Engineer: A tryptophan on a strand beside a helix marks this site on 2,4-dihydroxyhept-2-ene-1,7-dioic acid aldolase from Gammaproteobacteria. The binder is a nanobody, numbered sequentially rather than by an antibody scheme.

The target is: MADCSAVIATSNGLGYLKKLCIHFAQKVEADWQDHSGYVQFAMGRCELSATDGQLAVRCRADNDHDLQLVADTVKSHFDRFAVRDRLVLHWD

The starting nanobody is: QLQLVESGGGLVQAGGSMRLSCAASGSISTDLMGWHRQAPGKQRELVAAISRSSTYDDDSVKGRFTISRDNTKNTVYLQMNSLKVEDTAVYYCARHIPGGPGWPYWGQGTQVTVSS

Predicted starting complex, target first:
Amino acid sequence: MADCSAVIATSNGLGYLKKLCIHFAQKVEADWQDHSGYVQFAMGRCELSATDGQLAVRCRADNDHDLQLVADTVKSHFDRFAVRDRLVLHWD
Amino acid sequence: QLQLVESGGGLVQAGGSMRLSCAASGSISTDLMGWHRQAPGKQRELVAAISRSSTYDDDSVKGRFTISRDNTKNTVYLQMNSLKVEDTAVYYCARHIPGGPGWPYWGQGTQVTVSS
Repeated sequence: MADCSAVIATSNGLGYLKKLCIHFAQKVEADWQDHSGYVQFAMGRCELSATDGQLAVRCRADNDHDLQLVADTVKSHFDRFAVRDRLVLHWD
Repeated sequence: QLQLVESGGGLVQAGGSMRLSCAASGSISTDLMGWHRQAPGKQRELVAAISRSSTYDDDSVKGRFTISRDNTKNTVYLQMNSLKVEDTAVYYCARHIPGGPGWPYWGQGTQVTVSS
């Protein structure tokens, strides 16, 4: 089991969480409730949490290769969605 | 089988308002539900969604469209305000299923035409 995580400082964490979840819900299982959300990719899972001026993102997969696929997909979409706010996701 | 039937579309002047309804044949109270639209020659796109706890509206309609749900009537609504000619499309109601991909349940659609 491999994982990675990031925390982005933003007052729009819930907005990005919803946008990511609904975007991916078109292709895979994804949803949100309250301030938490998830995306279940074929090769791994991404979990999101919006609290206290932050968006927290955690990806996990069975191996490093699948983790990189999940992480790259999540990052590329977040960075595109957040261009107007000039935010970039950096994995820890 | 869950069935979804859209209604409320029609012709409206730019700047006007319209409310679409999506009646479901069964309970949708905990489901992720969405309104999508497809303009002539374009791909179908999500414009609004409602989960159990809150709603989402796409940037293209931000602040103009509001999705809501009445669980006692198994109905989802789309309130559309400040309509523009570019909002002209067939509007579809859809249901997402936990544990599966995408939006497997769709209505037949309702035409919204916004004239200048």

Analyst: All the structures and outcomes here are computed predictions, untested by experiment.

Engineer: The binder's Trp103, in CDR3, rests against target Ile22 and Gln26. Assess whether W103F damages binding.

Analyst: It doesn't; predicted binding improves greatly, and this candidate becomes the incumbent. Phe103 keeps those partners and adds target Ala25. Binder Ser53 gains packing with target Asp34, and binder His96 a hydrogen bond to the backbone of target Val28. The smaller ring may let CDR3 settle closer.

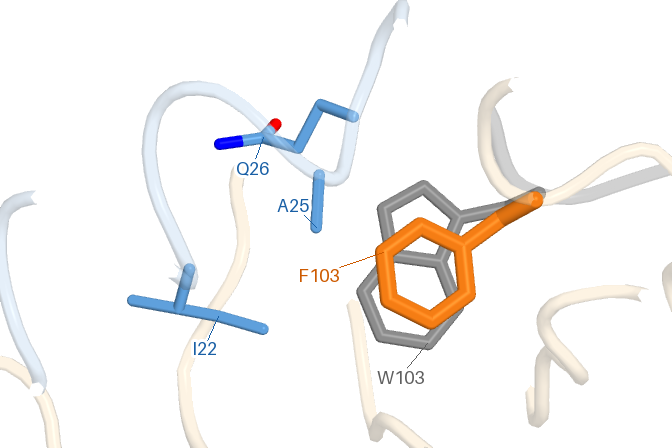
W103F is shown with the old side chain gray, the new one orange, and target Ile22, Ala25 and Gln26 blue. Here and below, any dashes link polar atoms that lie close in one sampled model; a bond that most other predictions lack is treated as absent in the text.

Engineer: Pro98 in CDR3 has no lasting target contact. Does P98K impair binding?

Analyst: No, it improves predicted binding, and the replacement is kept. Lys98 makes no lasting contact either, but binder Ile97 now meets target Lys27 and Val28. Binder His96 trades its new hydrogen bond for packing with target Ile22, while binder Phe103 leaves target Ile22 and Ala25. Removing proline's backbone constraint probably lets the loop rearrange.

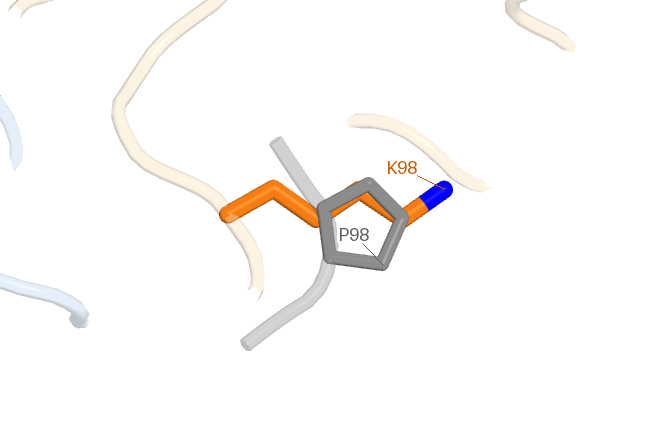
P98K is shown with no target residue near enough to draw.

Engineer: His96 in CDR3 lies against target Ile22 and Ala25. Describe the change in predicted affinity resulting from H96V.

Analyst: Predicted affinity falls sharply. The candidate cannot be placed reliably on the target; perhaps valine is too short to reach the helix.

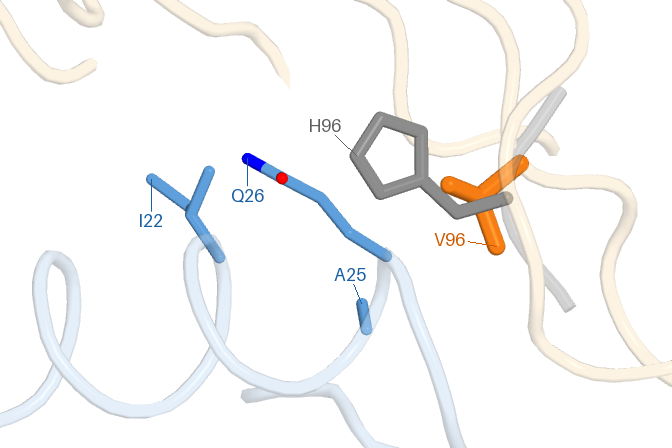
H96V is shown with target Ile22, Ala25 and Gln26.

Engineer: Ser51 in CDR2 touches target Trp32 and hydrogen-bonds to it, including to its backbone. Does S51G show enhanced affinity over the incumbent?

Analyst: No, predicted affinity is greatly diminished, and no dependable binding arrangement emerges. Glycine removes the hydroxyl and may also loosen the loop.

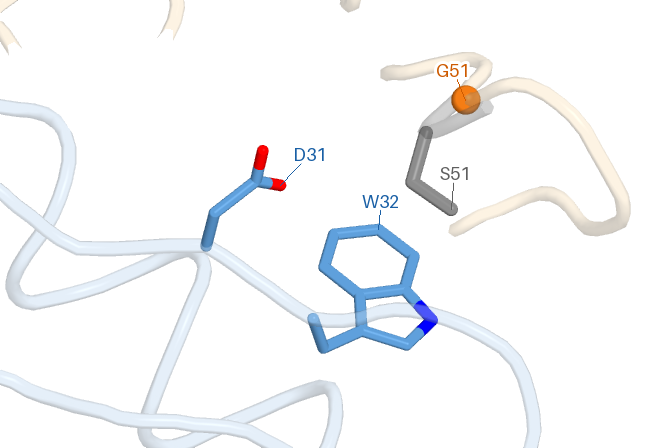
S51G is shown with target Asp31 and Trp32.

Engineer: Tyr56 in CDR2 sits among target Lys18, Lys19, Ile22 and Trp32. What's the binding verdict on Y56E?

Analyst: Unfavorable: much weaker predicted binding. Glu56 retains only target Lys18 and Ile22, and binder Pro104 loses target Gln26. A negative charge near the lysines apparently cannot replace a broad ring's packing.

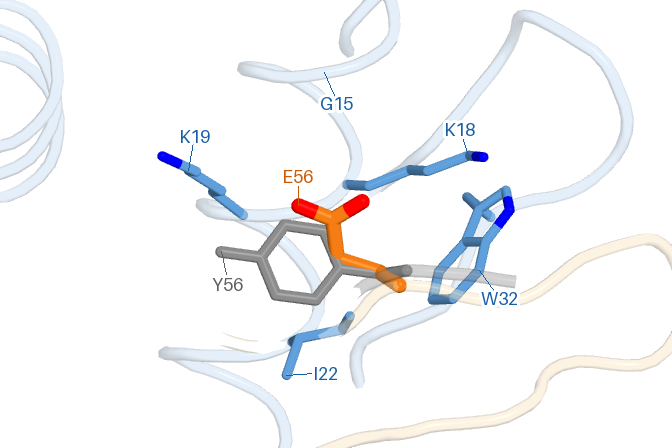
Y56E is shown with target Lys18, Lys19, Ile22 and Trp32.

Engineer: Ile97 in CDR3 contacts target Lys27, Val28 and Glu29. After I97L, how well does the nanobody bind?

Analyst: Less well than before, by prediction. Leu97 holds only target Val28, and binder Gly100 loses its backbone hydrogen bond to target Glu29. Isoleucine's branching near the backbone probably fits better where the target helix turns into a loop.

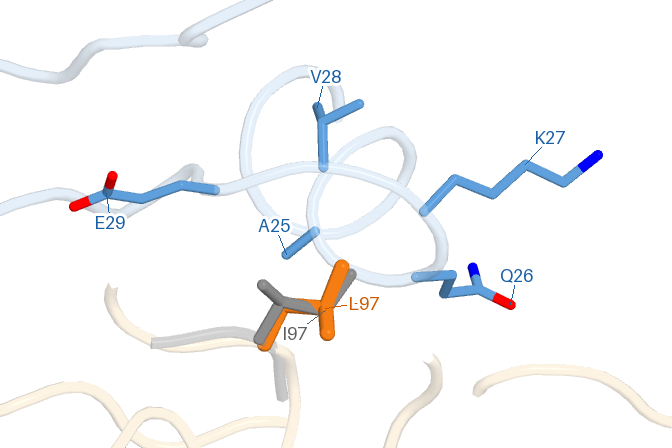
I97L is shown with target Ala25 through Glu29.

Engineer: Back at binder Tyr56, against target Lys18, Lys19, Ile22 and Trp32, assess whether Y56T damages binding.

Analyst: It does; predicted binding suffers badly. Thr56 keeps target Lys18 and Trp32 but loses Lys19 and Ile22. It seems too small to cover the whole patch.

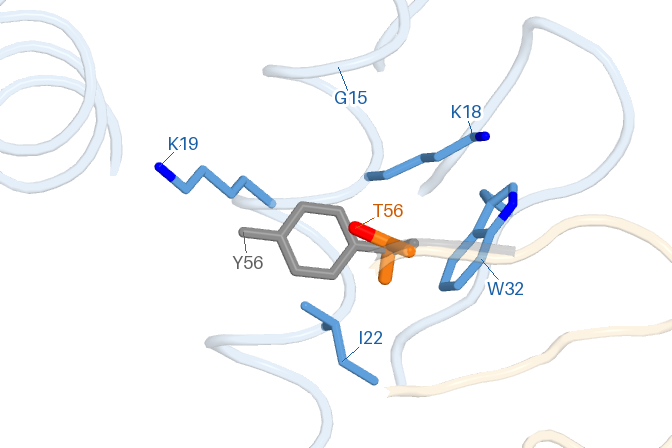
Y56T is shown with target Lys18, Lys19, Ile22 and Trp32.

Engineer: Thr55 in CDR2 hydrogen-bonds through its backbone to target Lys18. Does T55A impair binding?

Analyst: No, predicted binding improves, and T55A joins W103F/P98K in the incumbent. The backbone bond survives, since it needs no particular side chain. The contacts don't explain the gain.

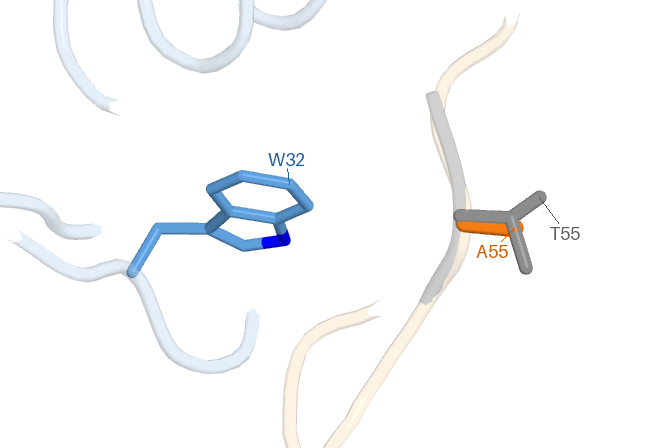
T55A is shown with target Trp32.

Engineer: Asp58 in CDR2 has no consistent partner on the target. Describe the change in predicted affinity with D58K.

Analyst: Predicted affinity falls. Lys58 finds no partner either. Binder Ser51 and Lys98 gain a hydrogen bond and a salt bridge, respectively, with target Asp31, but binder Ser51 and Ser53 lose hydrogen bonds to target Trp32 and Asp34. The charge reversal may disturb CDR2 indirectly.

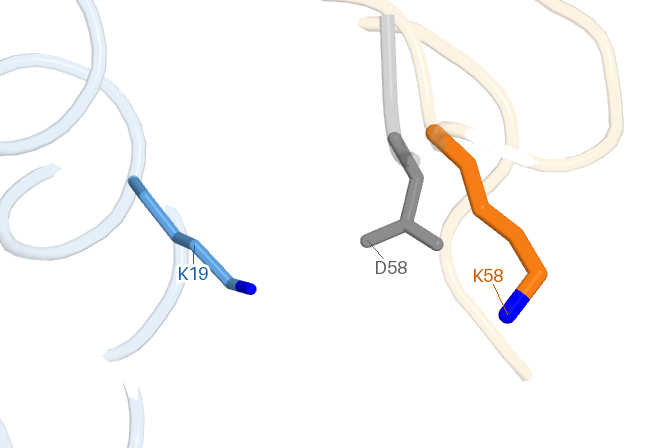
D58K is shown with target Lys19.

Engineer: Arg52 in CDR2 leans on target Gln33. Does R52W show enhanced affinity over the incumbent?

Analyst: No, computed affinity is much diminished. Trp52 still touches target Gln33, but the nanobody shifts: its framework His36 leaves target Gln26, and its Ser51 swaps a hydrogen bond from target Trp32 to Asp31. The rigid indole may not fit where flexible arginine does.

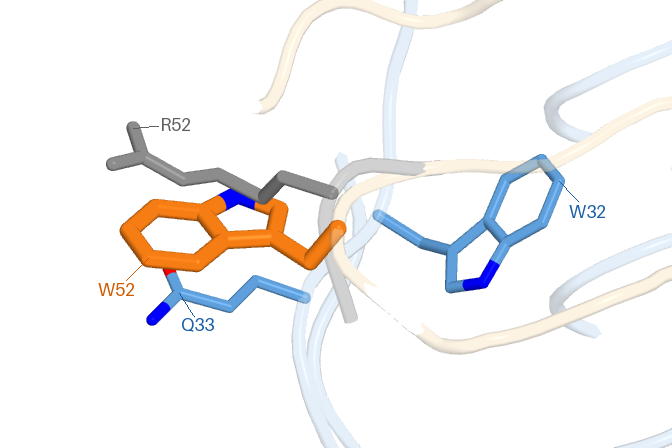
R52W is shown with target Trp32 and Gln33.

Engineer: What's the verdict on Y56N, replacing the binder ring that meets target Lys18, Lys19, Ile22 and Trp32?

Analyst: Unfavorable: far weaker predicted binding, with no trustworthy placement on the target. Like glutamate and threonine, asparagine lacks the aromatic surface this patch seems to need.

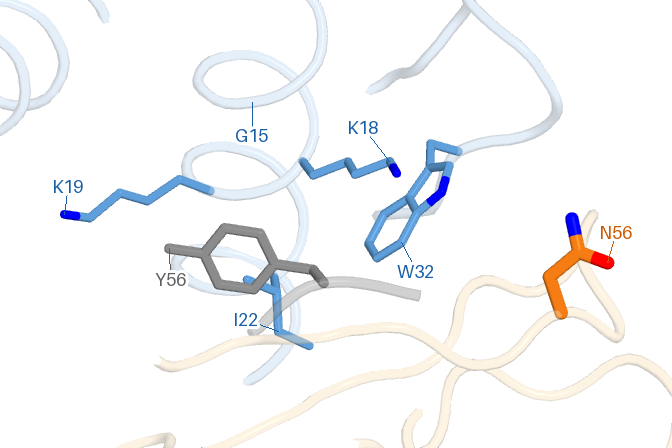
Y56N is laid onto the earlier design's pose, beside target Lys18, Lys19, Ile22 and Trp32.

Engineer: Ser53 in CDR2 touches target Gln33 and hydrogen-bonds to the backbone of target Asp34. After S53Y, how well does the nanobody bind?

Analyst: It is expected to bind far less well. Tyr53 contacts and hydrogen-bonds to target Gln33, but the backbone bond disappears. Binder Leu32, His36 and His96 also lose target Asp31, Gln26 and Ile22, respectively, suggesting that bulk here unsettles the wider interface.

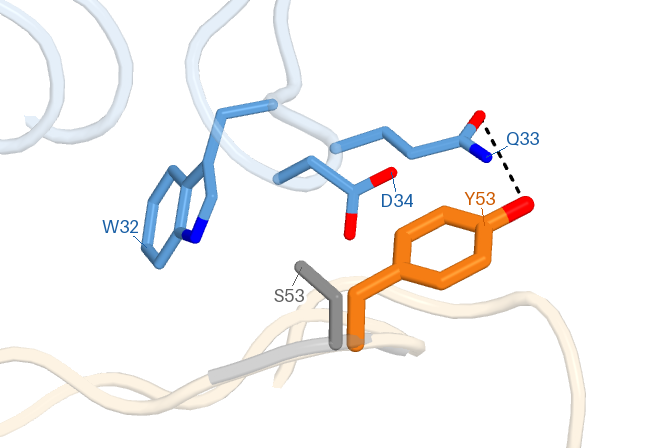
S53Y is shown with target Trp32, Gln33 and Asp34.

Engineer: With T55A present, binder Ile97 still contacts target Lys27, Val28 and Glu29. Assess whether I97L damages binding in this background.

Analyst: It does; modelled binding suffers. Leu97 only grazes target Glu29 and Ala30, and binder Gly100 again loses its bond to target Glu29. Shape seems to matter even between side chains of equal size.

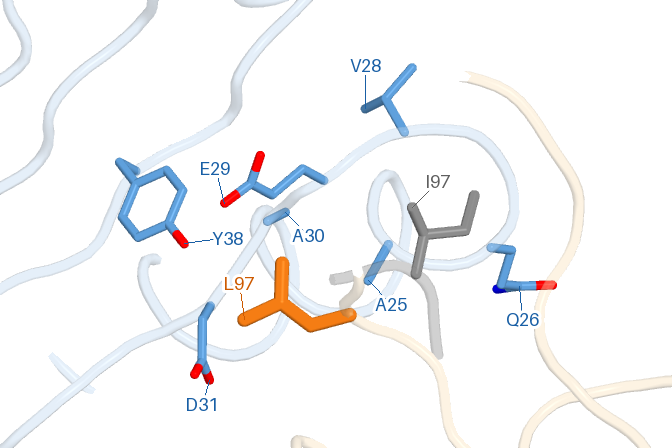
I97L is shown with target residues including Val28, Glu29 and Ala30.

Engineer: Binder His96 now lies against target Ile22, Ala25 and Gln26. Does H96R impair binding?

Analyst: Yes, predicted binding is severely impaired. Arg96 gives up that packing for a hydrogen bond to the backbone of target Ala30. The nanobody moves, and its Ser51 loses a hydrogen bond to target Trp32. Arginine is probably too long for this space.

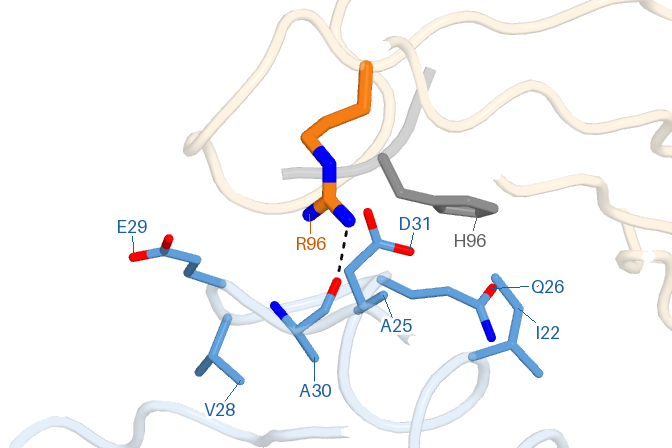
H96R is shown with target residues including Ile22, Ala25, Gln26 and Ala30.

Engineer: Ser54 in CDR2 hydrogen-bonds to target Lys18 and Trp32. How does predicted affinity change with S54I?

Analyst: Predicted affinity falls steeply. Ile54 presses against target Trp32 and Asp34 and bonds to that tryptophan through its own backbone, but the link to target Lys18 goes and the nanobody repositions. Nonpolar packing apparently cannot make up for the hydroxyl.

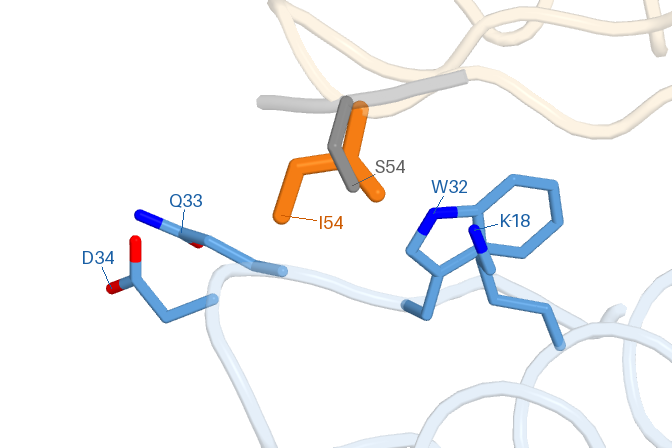
S54I is shown with target Lys18, Trp32, Gln33 and Asp34.

Engineer: With T55A in place and binder His96 touching target Ile22, Ala25 and Gln26, does H96V show enhanced affinity over the incumbent?

Analyst: No, predicted affinity is again greatly diminished, and the binding geometry is uncertain. A short, branched side chain seems a poor substitute for the flat ring in either background.

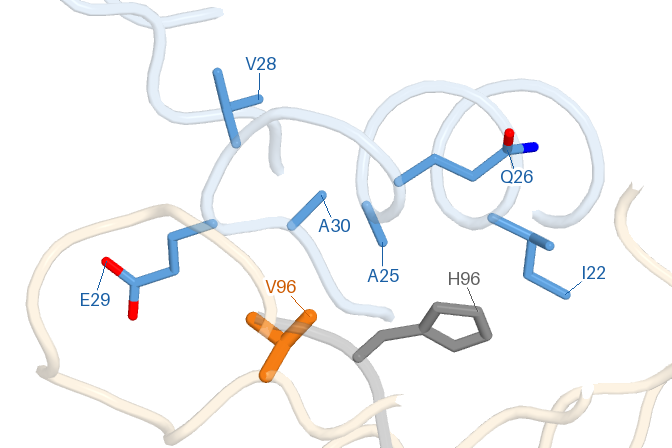
H96V is shown with target residues including Ile22, Ala25 and Gln26.

Engineer: What's the verdict on H96Q, at that same contact with target Ile22, Ala25 and Gln26?

Analyst: Unfavorable: much weaker predicted binding. Gln96 hydrogen-bonds to the backbone of target Ala25 and Val28, and binder Phe103 regains the helix, but binder Ile97 loses target Lys27 and Val28. Taken with valine and arginine, this suggests that histidine's ring shape matters more than polarity alone.

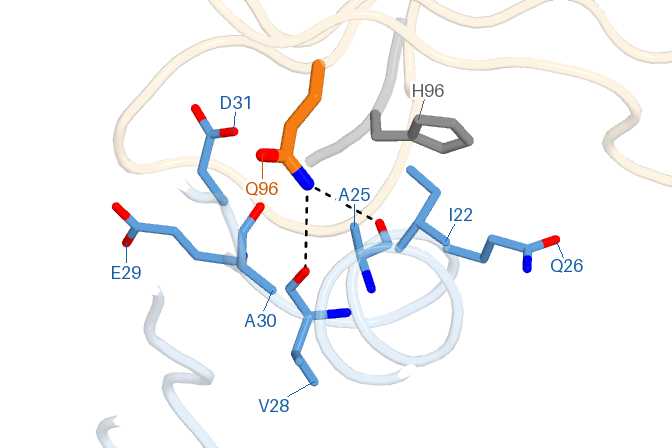
H96Q is shown with target residues including Ile22, Ala25, Gln26 and Val28.

Engineer: Which candidate ranks highest overall?

Analyst: W103F/P98K/T55A, which is predicted to bind far better than the start and has a confidently modelled interface.

Its sequence is: QLQLVESGGGLVQAGGSMRLSCAASGSISTDLMGWHRQAPGKQRELVAAISRSSAYDDDSVKGRFTISRDNTKNTVYLQMNSLKVEDTAVYYCARHIKGGPGFPYWGQGTQVTVSS

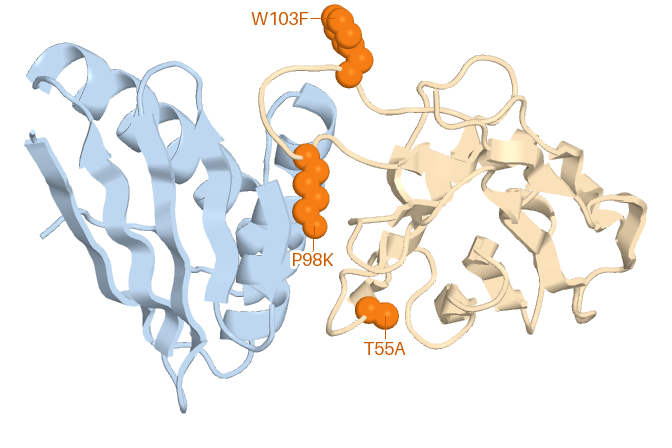
The whole complex shows the target pale blue and the binder pale orange, with the W103F/P98K/T55A side chains as orange spheres.

Engineer: What does this target want from a binder?

Analyst: In CDR2, the predictions favor aromatic Tyr56 spanning target Lys18, Lys19, Ile22 and Trp32, and small, hydrogen-bonding serines at binder positions 51, 53 and 54 along the target strand. They prefer flexible arginine to tryptophan at 52, alanine to threonine at 55, and aspartate to lysine at 58.

In CDR3, they favor the flat His96 ring against the target helix and Ile97 against the turn beyond it. Lys98 and Phe103 are preferred too, perhaps for loop shape, since neither keeps a steady target contact in the final model.

They argue against adding bulk along the strand, removing the serine hydroxyls, or giving up the rings at binder positions 56 and 96, even in exchange for new hydrogen bonds.